A helical minibinder for a bacterial anti-sigma factor antagonist

The target was an anti-sigma factor antagonist from an unclassified member of the Acidobacteriota. Its site was a largely helical surface, where a patch of hydrophobic side chains lay among polar and charged ones.

Target sequence: MRLNSEIKDGIAIVTLSGKLVFDTAVILREEVRKRLDTGIKRFIFNLSGISYCDSAGCGELIDIFSAVGKVAGAVAFLKPTERVHGLWTRIRLTDIFKIFDTMEEAEAFFRH

Starting binder, 71 residues: MSKEEKYLSILKYFLNKLLSLKKSNGKGFSEEEIRKVKKKFRKFVKKNGFFDPEDVDEIFEELLEIARESR

All structures and changes in binding described here were computed from predicted interfaces, and none was measured.

The starting binder met the target mainly through its first and third helices. From the first, Leu8 and Leu11 reached a patch formed by target Ile62, Phe65, Ile91, Leu93 and Ile96. From the third, Leu63 and Ile66 leaned on target Ile91. Salt bridges joined binder Lys12 to target Asp63 and binder Glu62 to target Arg90. Each design was made from the best binder so far, the template, and compared with it.

The first design swapped Lys12 to Tyr in the binder's first helix and was predicted to bind more weakly. The tyrosine lay against target Gly59 and Ile62, but the lysine's salt bridge to target Asp63 was gone. Apparently the new packing did not repay the loss of the charge pair, and the starting binder remained the template.

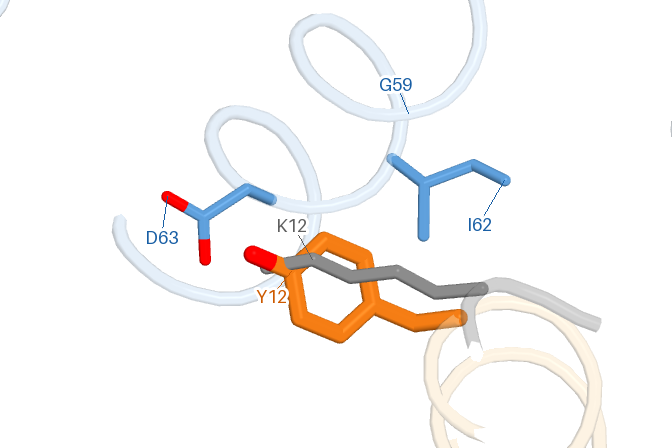
Lys12 to Tyr near target Gly59, Ile62 and Asp63, with the old side chain in gray, the new one in orange and target residues in blue. In every panel, a dashed line is a polar contact in that particular model; a bond that most other predictions lack is treated as absent in the text.

Leu19 to Arg in the first helix came with Phe44 to Leu in the second, and the pair outperformed the template in silico. Leu19 had only grazed target Ser55, whereas the longer arginine rested against target Ala56. Position 44 had no steady contact with the target before or after. Arginine may suit this partly polar edge of the site, but neither swap was tested alone, so the credit could not be assigned. Both were carried forward.

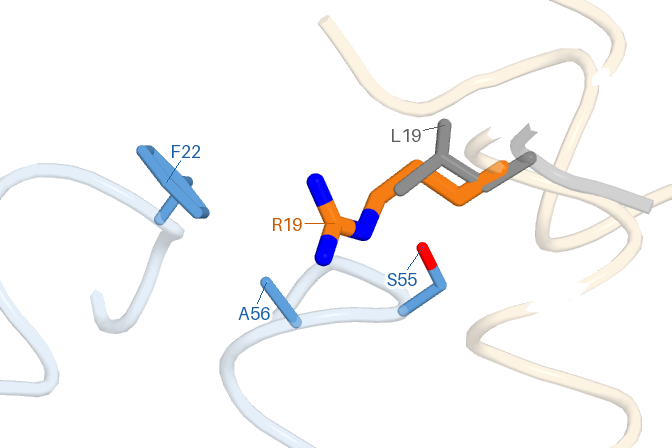
Leu19 to Arg, with target Phe22, Ser55 and Ala56.

Swapping Lys23 to Tyr, further along the first helix, left predicted binding about the same. Neither side chain made lasting contact with the target, which probably explains the indifference. The template kept its lysine.

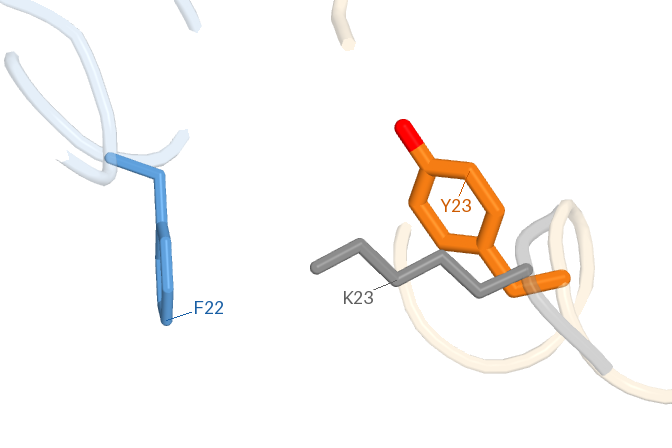
Lys23 to Tyr, shown with target Phe22.

Lys12 to Glu was strongly disfavored by the calculation. The bridge to target Asp63 was lost and the binder shifted, with the glutamate finding a hydrogen bond to target Ser66 and a salt bridge to target Lys70. Binder Arg19 took over Asp63, but binder Glu4, Leu8 and Leu11 each lost contact with part of the hydrophobic patch. Taken with the tyrosine result, this suggested that position 12 needed its positive charge, since removing it was costly and reversing it more so. Lys12 stayed.

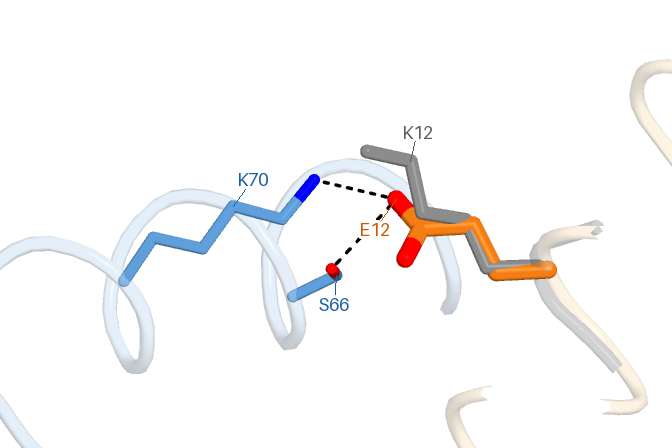
Lys12 to Glu near target Ser66 and Lys70, with the old binder laid onto the new pose.

In the third helix, Glu62 to Asp made no appreciable difference to the prediction. The shorter acid still touched target Arg90 and formed the salt bridge, and binder Glu65 now paired with that arginine too. Side-chain length seemed to matter little while the charge was preserved. The template was unchanged.

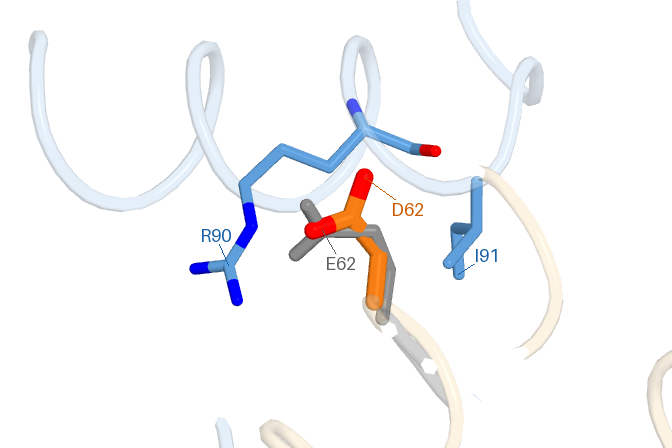
Glu62 to Asp beside target Arg90 and Ile91.

Next door, Leu63 to Tyr gave a poorer predicted binder and was dropped. Both side chains sat against target Ile91. The first helix gained some hydrophobic contact, while binder Ser70 lost its contact with target Asp54. The larger ring may have changed how the third helix settled, though the contacts gave no clear cause.

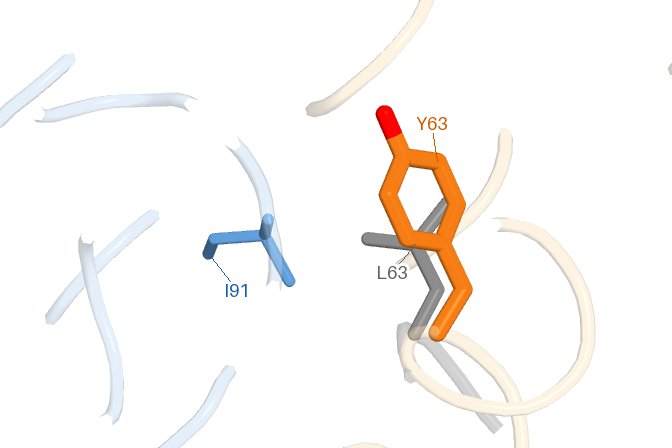
Leu63 to Tyr against target Ile91.

With Tyr7 to Lys in the first helix, the design underperformed in silico. The tyrosine had hydrogen-bonded to the backbone of target Ile91 and lain along target Arg92. The lysine instead formed a salt bridge with target Asp95 and touched Ile96, while binder Leu11 came away from target Leu93. A surface charge pair, which competes with water, was probably a poor trade for the ring and its hydrogen bond. Tyr7 was retained.

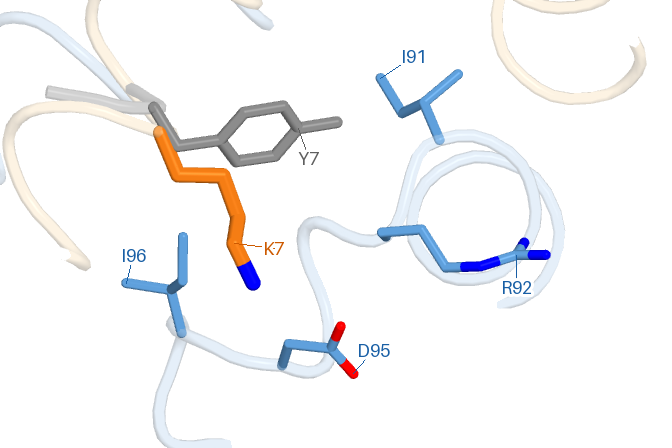
Tyr7 to Lys among target Ile91, Arg92, Asp95 and Ile96.

The design carrying Leu8 to Trp was predicted to bind far more weakly. The leucine had nestled among target Ile62, Phe65 and Ile96. With tryptophan the binder could not be placed reliably, so there were no new contacts to interpret. The indole was plausibly too large for the space, and the swap was discarded.

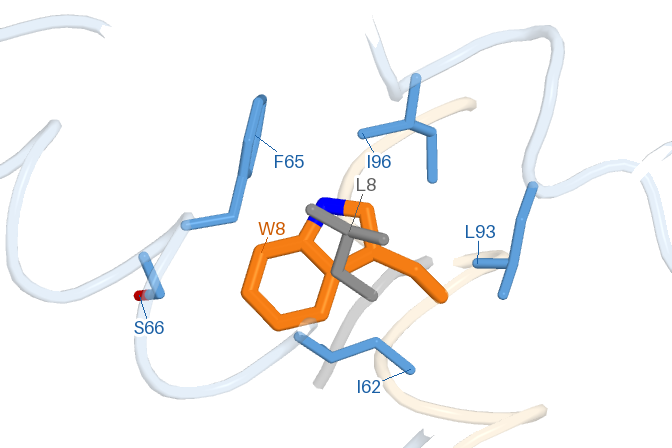
Leu8 to Trp, with target Ile62, Phe65, Ser66, Leu93 and Ile96.

Glu4 to Asp, near the start of the first helix, came out level with the template and was not adopted. Either acid touched target Ile96, so shortening the side chain changed little at the interface.

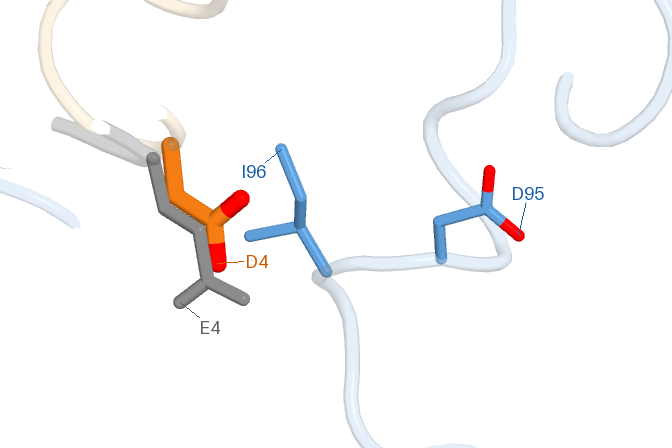
Glu4 to Asp near target Asp95 and Ile96.

Swapping Leu8 to Glu produced a much poorer predicted binder. The glutamate still reached target Phe65 and Ile96 but no longer Ile62, and the pose shifted. Despite some new contacts elsewhere, binder Lys12 stopped packing against target Asp63 and binder Leu63 left target Ile91. The likely cause was the cost of taking a carboxylate out of water and setting it among hydrophobic side chains. The template kept Leu8.

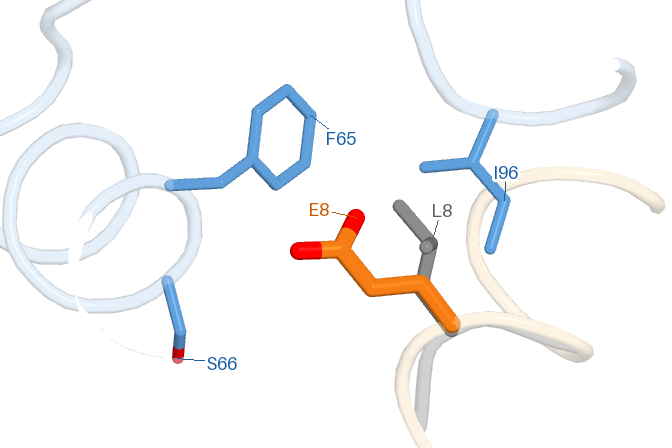
Leu8 to Glu near target Phe65, Ser66 and Ile96, with the old binder superimposed on the new pose.

Leu8 to Phe was combined with Ser70 to Arg in the binder's C-terminal loop, and the calculation disfavored the result. The phenylalanine kept the leucine's partners and added target Ser66 and Leu93. The arginine only brushed target Phe22, giving up the serine's contact with target Asp54 and its hydrogen bonds to Ser55. The binder moved, and its Leu63 and Ile66 both came off target Ile91. Either swap could have been responsible, and neither was kept.

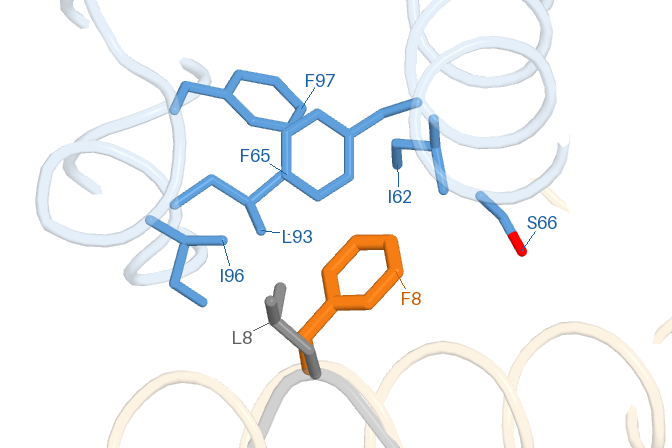
Leu8 to Phe among target Ile62, Phe65, Ser66, Leu93, Ile96 and Phe97, with the old binder laid onto the new pose.

With Ala67 to Val in the third helix, the binder was predicted to bind more tightly. The alanine had made no steady contact, and the valine just reached target Ser55. Nearby, binder Glu69 exchanged a backbone hydrogen bond to target Tyr52 for a salt bridge with target Arg90. So light a touch hardly explained the gain, which may have come indirectly from how the end of the helix sat. This design became the template.

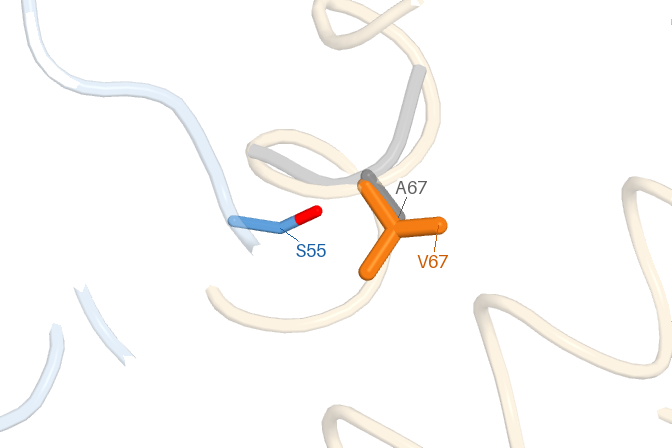
Ala67 to Val beside target Ser55.

Glu62 to Leu and Glu65 to Lys, made together in the third helix, underperformed by a wide margin in silico. The leucine still touched target Arg90 but could not form a salt bridge. At position 65, where the glutamate had skimmed that arginine, the lysine brought a like charge close to it. Lost attraction and added repulsion probably both counted, in unknown shares. Both glutamates stayed.

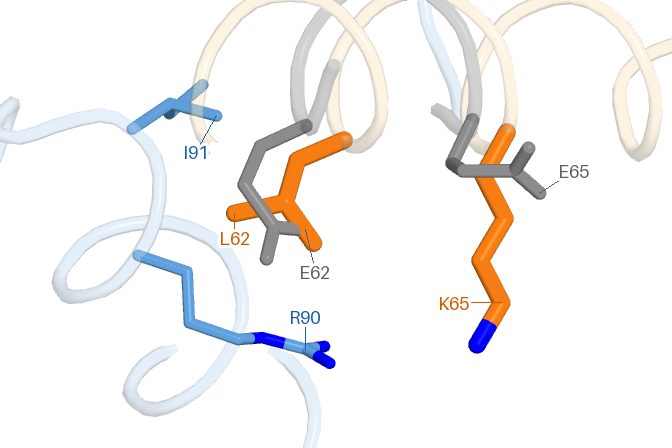
Glu62 to Leu and Glu65 to Lys, with target Arg90 and Ile91.

The calculation was indifferent to Glu4 to Val. Valine touched target Ile96 just as glutamate and aspartate had, suggesting that this position needed no particular charge and gained little from being hydrophobic. The template stood.

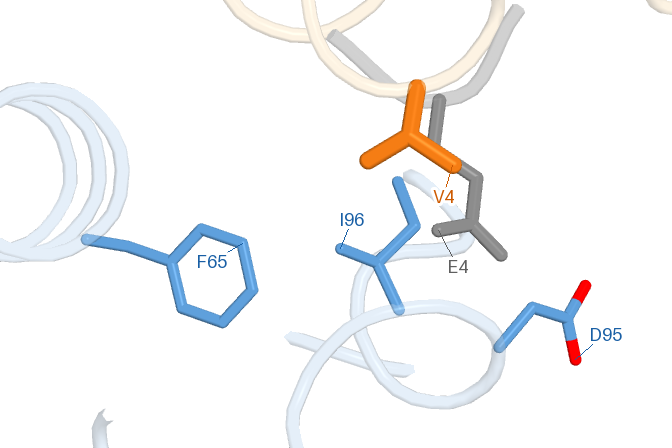
Glu4 to Val near target Phe65, Asp95 and Ile96.

Leu8 to Trp, now on the template containing Val67, was again strongly disfavored by the calculation. This time there was a pose to read. The indole touched target Ile62, Ser66 and Ile96 but lacked the leucine's contact with Phe65, and binder Glu69 lost its bridge to target Arg90. This too pointed to a side chain too bulky for its place, and leucine was retained.

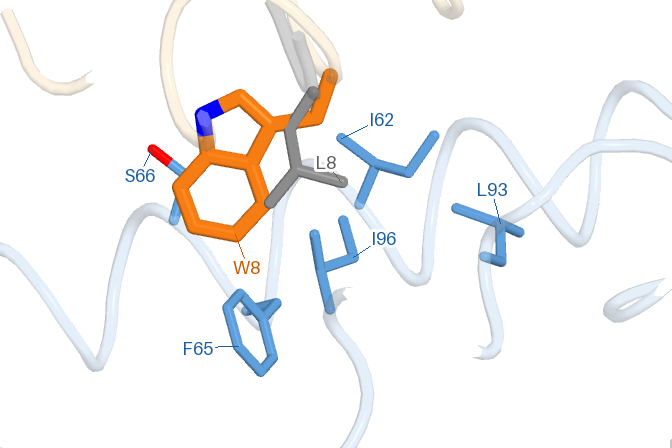
Leu8 to Trp among target Ile62, Phe65, Ser66, Leu93 and Ile96.

Leu15 to Phe in the first helix was predicted to bind about as well as the template. The leucine had lightly touched target Ser55, Cys58, Gly59 and Ile62, while the ring pressed more firmly on Ser55, Cys58 and Ile62 and reached Ile91. The contacts did not explain why fuller packing brought no benefit. The swap was not carried forward.

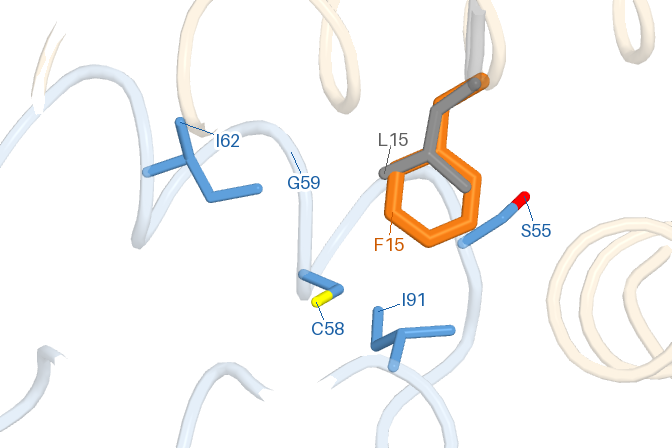
Leu15 to Phe, with target Ser55, Cys58, Gly59, Ile62 and Ile91.

Pairing Leu11 to Phe with Leu15 to Ile made a far poorer predicted binder. Leu11 had spanned target Ile62, Ile91 and Leu93, but the phenylalanine held only Ile91. The isoleucine rested on target Ser55, and binder Arg71 came near the like charge of target Lys19. Lost packing at position 11 was a plausible cause, although the isoleucine could not be cleared. Both leucines remained.

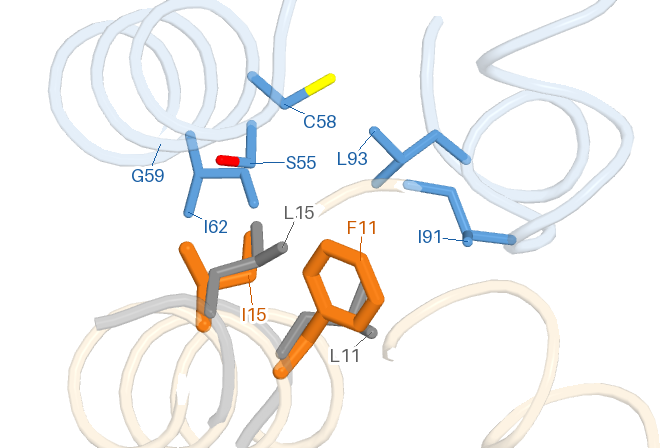
Leu11 to Phe and Leu15 to Ile, with target Ser55, Cys58, Gly59, Ile62, Ile91 and Leu93.

Leu63 to Phe underperformed in silico and was set aside. The ring kept the contact with target Ile91, and binder Tyr7 gained one with target Arg92, so no lost contact accounted for the result. Since tyrosine had also been disfavored here, the trouble probably lay in aromatic size or shape rather than in the hydroxyl.

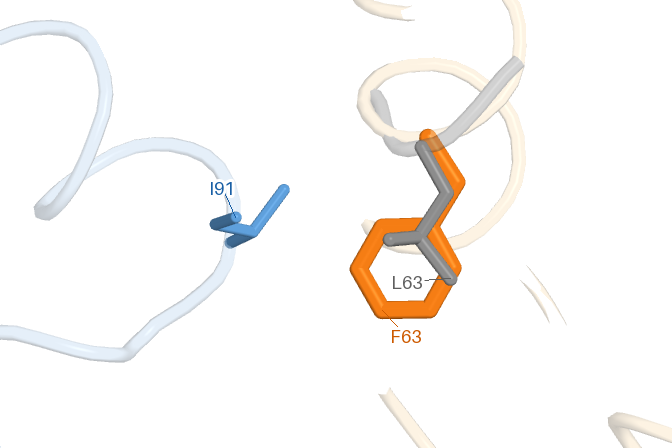
Leu63 to Phe against target Ile91.

Ser70 to Asp in the C-terminal loop was favored by the calculation and was kept. The aspartate preserved the serine's contact with target Asp54 and its hydrogen bonds to the backbone and side chain of target Ser55, and it also packed against Ser55. A carboxylate is a good hydrogen-bond acceptor, particularly at the start of a helix, where Ser55 lay. That may have outweighed the nearby negative charge of Asp54.

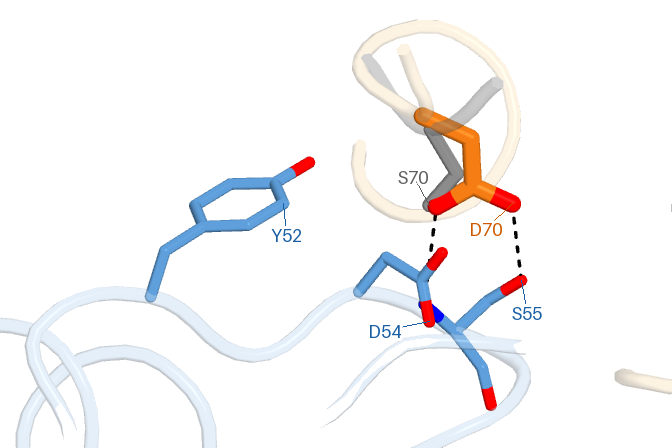
Ser70 to Asp beside target Tyr52, Asp54 and Ser55.

That design was the best of the run. It carried Leu19 to Arg, Phe44 to Leu, Ala67 to Val and Ser70 to Asp, and it was a far better predicted binder than the start, with a confidently modelled interface.

Final binder: MSKEEKYLSILKYFLNKLRSLKKSNGKGFSEEEIRKVKKKFRKLVKKNGFFDPEDVDEIFEELLEIVREDR

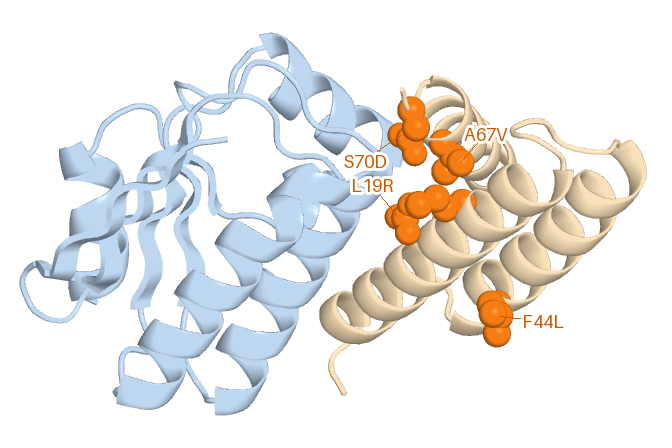
The final complex, with the target in pale blue, the binder in pale orange and the side chains that differ from the start as orange spheres.

For this target, the predictions favored a core of medium-sized aliphatic side chains: binder Leu8 against target Ile62, Phe65 and Ile96, binder Leu11 across target Ile62, Ile91 and Leu93, and binder Leu63 on target Ile91, alongside Ile66, which was never varied. Around that core they favored tyrosine at binder position 7 to reach the backbone of target Ile91, a positive charge at 12 facing target Asp63, and acids on the third helix facing target Arg90. The improved designs all had a swap near target Ser55, namely valine at 67, aspartate at 70 or arginine at 19, the last tested only together with leucine at 44.

Binder positions 4, 15 and 23 tolerated the single swaps tried there. The changes to avoid, by these predictions, were tryptophan or an acid at 8, aromatic rings at 63, lysine at 7 and loss of the positive charge at 12. On the less direct evidence of paired swaps, the same went for phenylalanine at 8 or 11, isoleucine at 15, arginine at 70, and replacing the acids near target Arg90 with neutral and positive side chains.